The target is a DUF3263 domain-containing protein from Rhodococcus.

Target sequence: MSDCQDLPREARELITLARQWIPYGRVPAELVFQTFGITEHQFVDRLWAVVQGTPCDPHLVRALSSTYPRRRPHWAAPTTRGSSPV

Starting nanobody, numbered sequentially along the chain: EVQLVESGGRLVRTGGSLRLSCAASGSIYSIETMGWFRQAPGKEREVVALITISDSRTWHADFVKGRFTISRDNAKNTVYLQMNSLKPEDTAVYYCAAGGRWDMELYWGQGTQVTVSS

Every structure and outcome here comes from comparing computed models of the complex, and none has been measured.

The first design makes two mutations in the binder's CDR2, Thr52 to Val and Arg57 to Lys. Both original residues graze the target's Gln20, and Arg57 also brushes its Leu17. This variant should, by prediction, bind more tightly than the starting nanobody, and it becomes the working design. Val52 still only grazes Gln20 and Lys57 has no lasting partner, but the binder's Glu32 now rests against Gln20. The benefit may be indirect, and neither mutation can be credited alone.

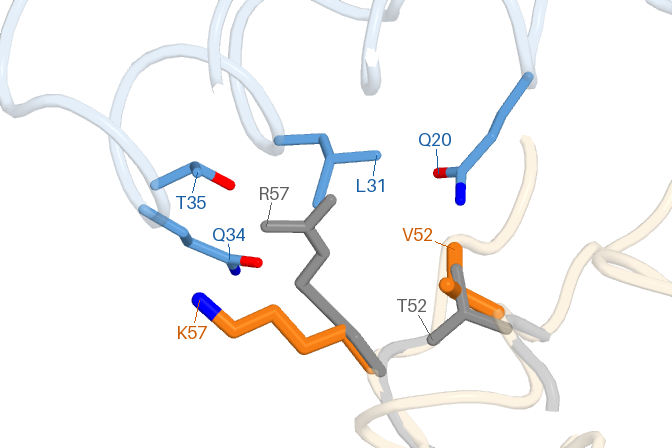
Thr52 to Val and Arg57 to Lys, with old side chains in gray, new ones in orange, and target residues Gln20, Leu31, Gln34 and Thr35 in blue. The close-ups each come from a single predicted structure, whose polar contacts are dashed; some don't hold up in repeat predictions, and the text doesn't count them.

Next comes Ala98 to Arg in CDR3, where the alanine lightly touches the target's Tyr24. Under this mutation, the predicted affinity moves downward, so alanine stays. The variant cannot be placed reliably on the target, which leaves its contacts unknown. A long, charged side chain may be hard to fit where only a methyl group sat.

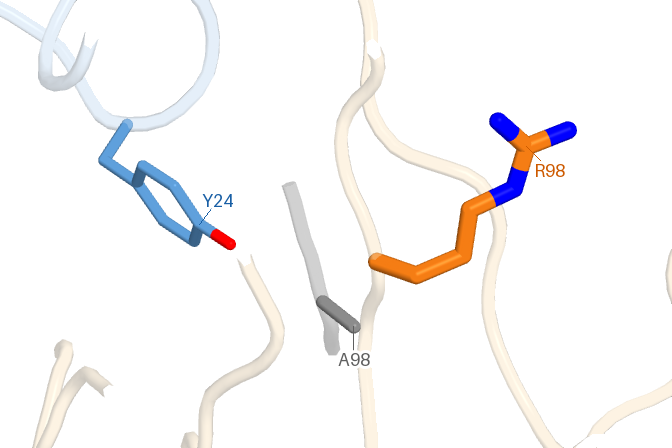
Ala98 to Arg, beside the target's Tyr24.

Gly35 to Lys in CDR1 is paired with Glu105 to Asp in CDR3. The glycine lies at the edge of the target's Tyr24, and the glutamate skims its Pro23. The binder with both mutations is a far weaker predicted hit than the working design. No dependable arrangement of the complex emerges. Added bulk near Tyr24 could be responsible, as could the shorter side chain at position 105.

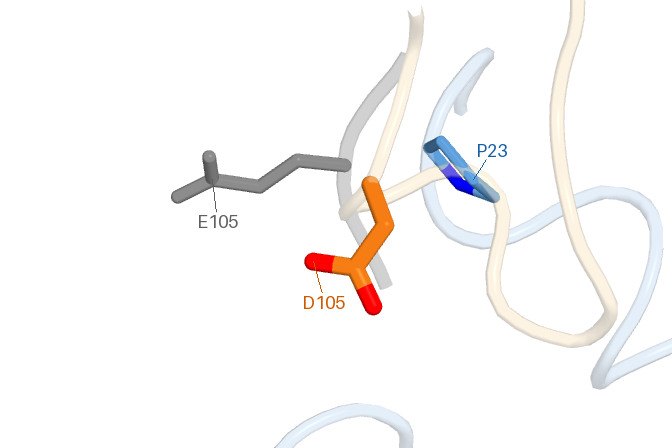
Glu105 to Asp near the target's Pro23, with the variant overlaid on the working design's pose.

Thr33 to Pro changes a CDR1 residue that lies against the target's Gln20 and Tyr24 and hydrogen bonds to the tyrosine. In this variant, the modelled association with the target is far weaker than in the working design. Its position on the target is uncertain. Proline has neither a hydroxyl nor a backbone NH, and it restricts the chain's geometry, so it may both remove the hydrogen bond and distort the loop.

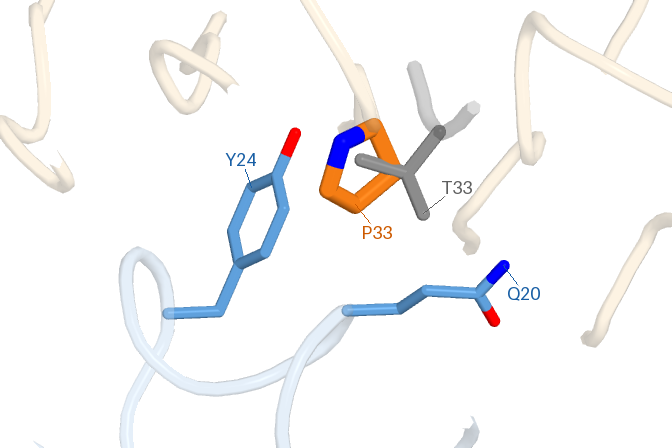
Thr33 to Pro, with the target's Gln20 and Tyr24.

Another CDR1 design combines Glu32 to Gln with Thr33 to Ile. Glu32 forms a salt bridge with the target's Arg19, Thr33 hydrogen bonds to its Tyr24, and both lean on its Gln20. Seemingly, this variant's computed affinity is far lower than that of the working design. There is no trustworthy structure to inspect. Glutamine lacks the charge for the salt bridge and isoleucine lacks the hydroxyl, so either loss could matter.

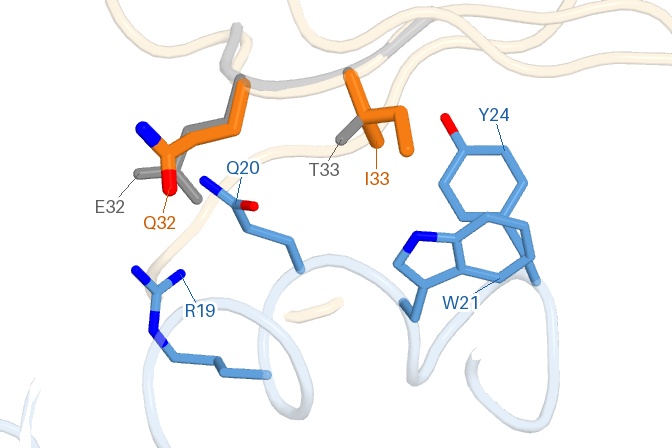
Glu32 to Gln and Thr33 to Ile, overlaid on the working design's pose beside the target's Arg19, Gln20, Trp21 and Tyr24.

Leu106 to Ala shortens a CDR3 side chain that sits against the target's Pro23 and Tyr24. The predicted outcome is a large stabilization of the complex, and Ala106 joins Val52 and Lys57 in the working design. Alanine keeps both contacts, and its backbone now hydrogen bonds to the backbone of Pro23.

Elsewhere, the binder's Val47, Asp62 and Ala97 gain contact with the target's Trp21, Glu30 and Tyr24, respectively, while its Glu32 and Trp102 ease away from the target's Gln20 and Met1. The smaller side chain probably lets the two backbones approach more closely. A large hydrophobic residue can touch the target and still hold the rest of the interface apart.

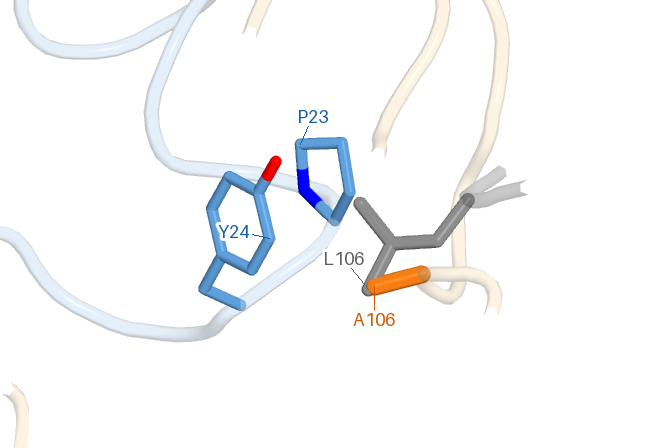
Leu106 to Ala, with the target's Pro23 and Tyr24.

Back in CDR2, Val52 to Gln replaces a residue in glancing contact with the target's Gln20. The variant is expected to bind less tightly than the working design, so valine is retained. Gln52 hydrogen bonds to Gln20, and the binder's Trp59 to the target's Gln34, while the binder's Arg101 loses its hydrogen bond to the backbone of the target's Met1. Polar groups must give up water to pair with each other, and the new bonds may not repay that cost.

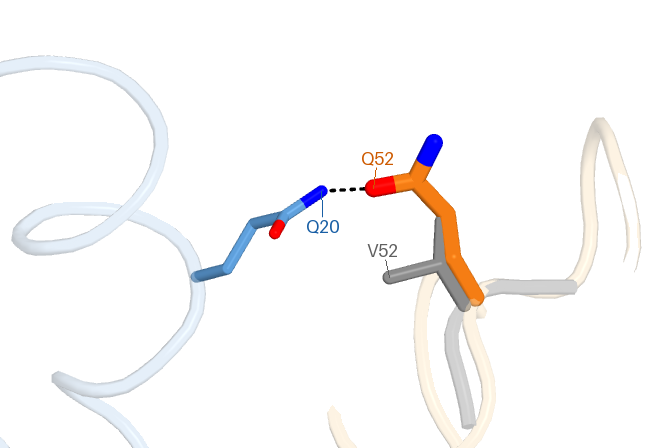
Val52 to Gln, beside the target's Gln20.

Gly100 to Leu adds a side chain at a CDR3 position that only just reaches the target's Pro23. Under this mutation, the predicted affinity hardly moves, and glycine stays. Leucine makes no more of Pro23 than glycine did. The binder's Trp59 gains contact with the target's Glu30, and its Asp103 loses contact with Pro23. The added bulk probably finds little target surface to cover.

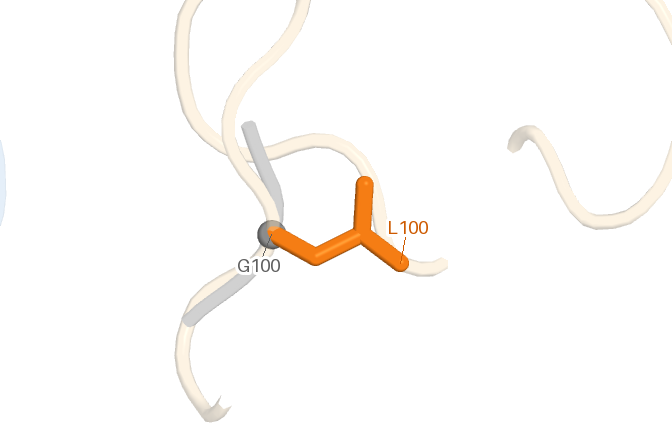
Gly100 to Leu, with no target residue near enough to be drawn.

Glu105 to Trp puts a large aromatic ring in CDR3, where the glutamate skims the target's Pro23. The binder with this mutation is predicted to be a far weaker hit than the working design. It takes up no well-defined position, and the slight original contact does not explain so large an effect. The ring may interfere with the way the loop sits.

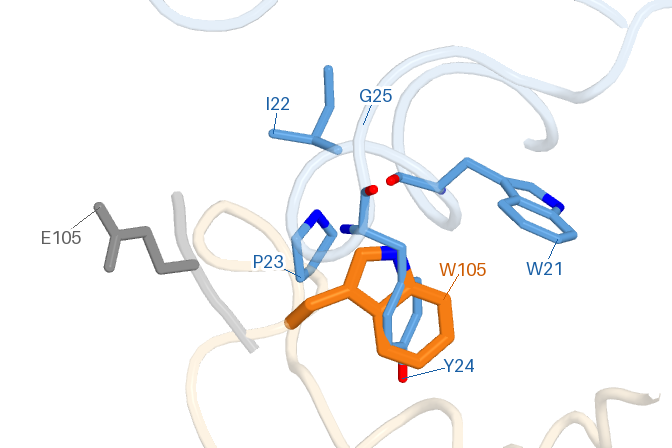
Glu105 to Trp, overlaid on the working design's pose beside the target's Trp21 through Gly25.

Glu105 to Met is then combined with Ala106 to Val. The glutamate is at the fringe of the target's Pro23, whereas the alanine contacts both Pro23 and Tyr24 and makes the backbone hydrogen bond. In this variant, the computed binding is far weaker than in the working design. The new contacts cannot be read with confidence. Branched valine might obstruct the close approach of the backbones, although the loss of charge at position 105 could also be the cause.

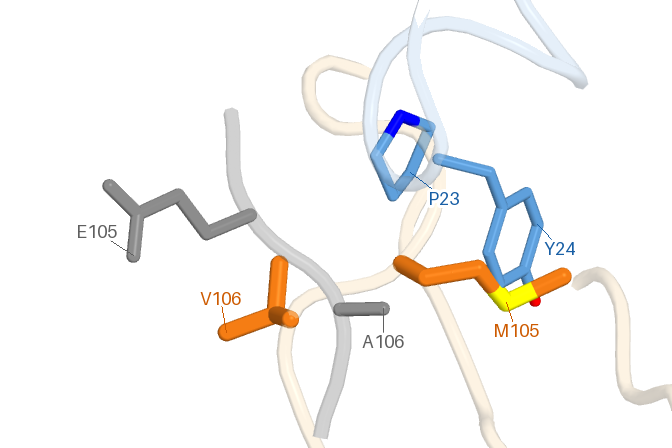
Glu105 to Met and Ala106 to Val, overlaid on the working design's pose with the target's Pro23 and Tyr24.

Arg101 to Lys alters a CDR3 residue with several partners on the target. The arginine forms a salt bridge with Asp3, hydrogen bonds to the backbone of Met1, and lies against Arg19 despite their like charges. Seemingly, the variant's predicted affinity is about the same as that of the working design, which keeps arginine. Lysine preserves the salt bridge and the Arg19 contact without the bond to Met1, suggesting that this bond contributes little.

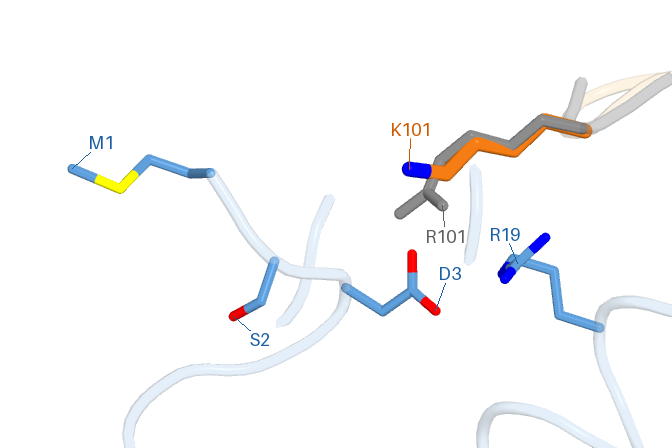
Arg101 to Lys, with the target's Met1, Ser2, Asp3 and Arg19.

At the base of CDR3, Ala97 to Leu enlarges a residue that rests on the target's Tyr24. The modelled outcome is a less stable complex, and alanine is kept. Leucine still meets Tyr24, and the binder's Glu32 and Met104 gain contacts with the target's Gln20 and Arg19, respectively. However, the binder's Trp102 leaves the target's Asp57 and His59, and its Arg101 loses the bond to Met1. The extra bulk appears to shift how CDR3 is seated.

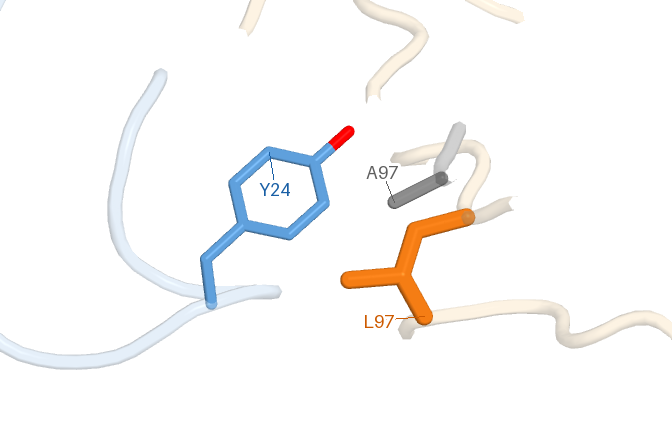
Ala97 to Leu, beside the target's Tyr24.

Arg101 to Tyr puts a neutral ring in place of the arginine that engages the target's Met1, Asp3 and Arg19. This variant should bind about as well as the working design, according to the prediction, and it is not carried forward. Tyrosine hydrogen bonds to Asp3 and still lies against Arg19, while the binder's Glu32 gains a hydrogen bond to the target's Gln20. Losing the salt bridge may be offset by relief of the repulsion from Arg19.

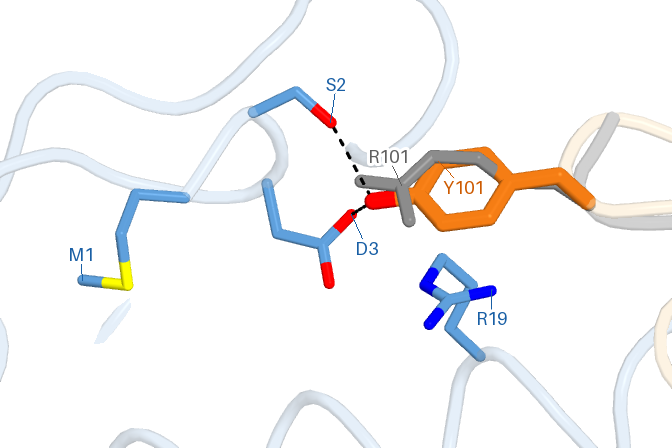
Arg101 to Tyr, with the target's Met1, Ser2, Asp3 and Arg19.

The next design pairs Arg101 to Tyr with Thr33 to Ile. The arginine has the partners just described, and the threonine touches the target's Gln20 and holds its Tyr24 through packing and hydrogen bonds. Under these mutations, the predicted affinity moves sharply downward. The binding geometry is left unresolved. Since Tyr101 alone makes little difference, Ile33 is the likely cause. Isoleucine is branched like threonine, but it is larger and has no hydroxyl to offer Tyr24.

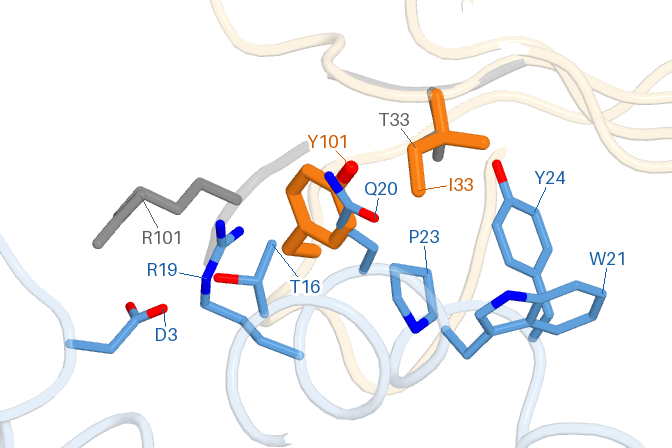
Thr33 to Ile and Arg101 to Tyr, overlaid on the working design's pose with target residues including Asp3, Arg19, Gln20 and Tyr24.

Glu105 to Phe returns to the CDR3 glutamate that brushes the target's Pro23. The binder with phenylalanine here is a far weaker predicted hit than the working design. No convincing placement is found. The resemblance to the tryptophan result suggests that this position tolerates aromatic bulk poorly, or perhaps hydrophobic side chains in general.

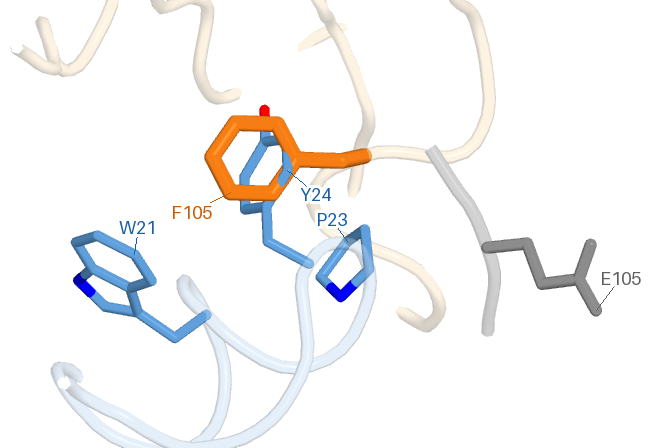
Glu105 to Phe, overlaid on the working design's pose with the target's Trp21, Pro23 and Tyr24.

Glu105 to Leu exchanges the same glutamate, at the margin of the target's Pro23, for an aliphatic residue. In this variant, the modelled hold on the target is far weaker than in the working design. Again the complex is too uncertain to yield contacts. Because leucine has no ring, the shared problem is more plausibly the replacement of a charged side chain with a hydrophobic one.

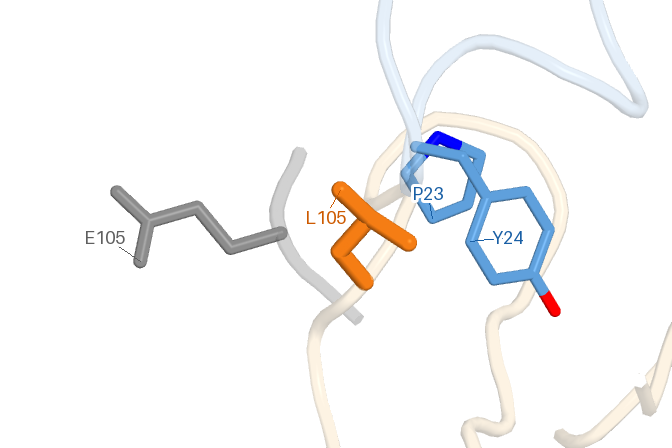
Glu105 to Leu, overlaid on the working design's pose with the target's Pro23 and Tyr24.

Glu105 to Arg reverses the charge of this residue, whose only contact is that light touch on the target's Pro23. Seemingly, the variant's computed affinity is higher than that of the working design, and Arg105 is carried forward. Arginine itself only grazes Pro23. The binder's Glu32 gains packing and a hydrogen bond with the target's Gln20, and its Met104 reaches the target's Arg19. Meanwhile, the binder's Thr33 loses its packing and backbone hydrogen bond with the target's Tyr24, keeping its other hydrogen bond, and Trp102 leaves the target's Asp57.

No direct contact accounts for the gain. Glutamate and arginine are both long, charged and well solvated, which may help CDR3 keep a suitable shape.

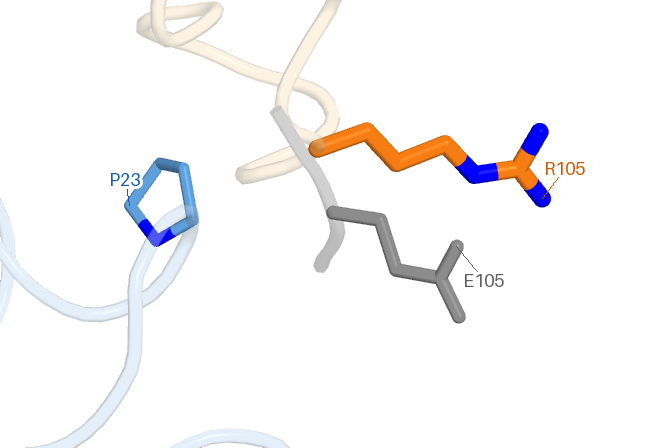
Glu105 to Arg, beside the target's Pro23.

Met104 to Tyr and Ala106 to Pro are made together in CDR3. The methionine nestles among the target's Arg19, Ile22, His59, Leu60 and Ala63, and the alanine lies on its Pro23 and Tyr24. The predicted outcome is a large destabilization of the complex, so neither mutation is kept. Tyr104 loses Leu60 and Pro106 loses Tyr24, although the binder's Thr33 recovers its earlier contacts with that tyrosine. A rigid ring may fit the patch less well than flexible methionine, or proline may constrain the loop. This design cannot separate the two effects.

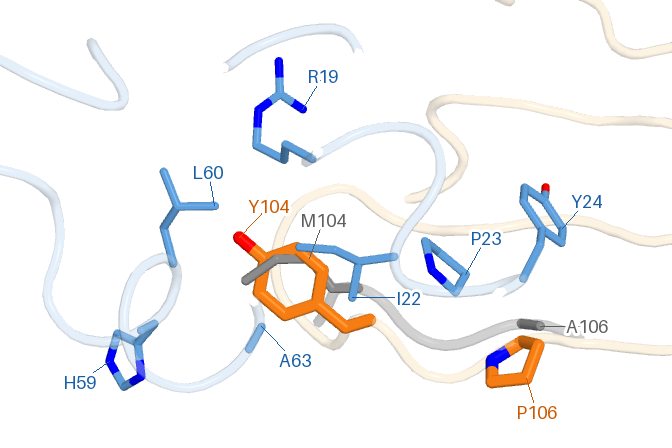
Met104 to Tyr and Ala106 to Pro, with the target's Arg19, Ile22, Pro23, Tyr24, His59, Leu60 and Ala63.

The best design of the series carries Thr52 to Val, Arg57 to Lys, Glu105 to Arg and Leu106 to Ala. It is predicted to bind far better than the starting nanobody, and its interface is modelled with confidence.

Its sequence: EVQLVESGGRLVRTGGSLRLSCAASGSIYSIETMGWFRQAPGKEREVVALIVISDSKTWHADFVKGRFTISRDNAKNTVYLQMNSLKPEDTAVYYCAAGGRWDMRAYWGQGTQVTVSS

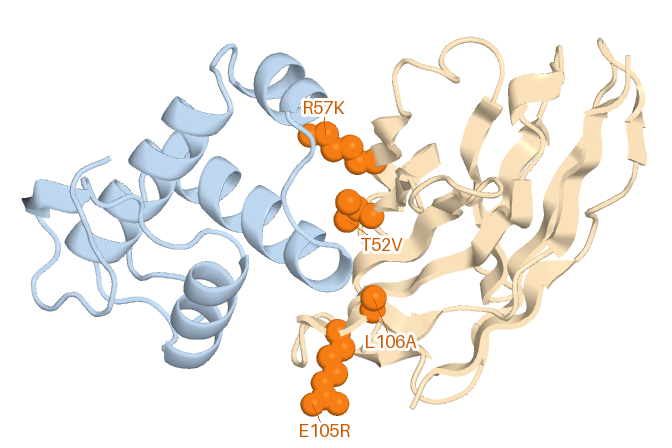
The whole complex, with the target in pale blue, the binder in pale orange, and side chains that differ from the start as orange spheres.

Taken together, the predictions favor a binder that fits closely around the target's helical stretch from Arg19 to Tyr24. The target's Tyr24 is central, contacted by the binder's Phe37, Leu50, Ala97, Ala106 and Trp108 and hydrogen bonded by its Thr33 and Gly99. The binder's Val47, Leu50 and Trp59 cover the target's Trp21. Its Glu32 pairs with Arg19, and its Met104 fills the patch around the target's Ile22, Leu60 and Ala63. An acid at 32 and a flexible hydrophobic residue at 104 therefore look suitable, though neither position is mutated alone.

Near Tyr24, the predictions favor small binder residues: alanine at 97, 98 and especially 106, and threonine with its hydroxyl at 33. Position 105 does best with a long, charged side chain, arginine ahead of glutamate, and position 52 prefers valine to glutamine. Position 101 accepts arginine, lysine or tyrosine, each of which offers the target's Asp3 a polar partner, and position 100 tolerates leucine. The changes to avoid, on these predictions, are hydrophobic residues at 105, proline or isoleucine at 33, and added bulk at 97, 98 or 106.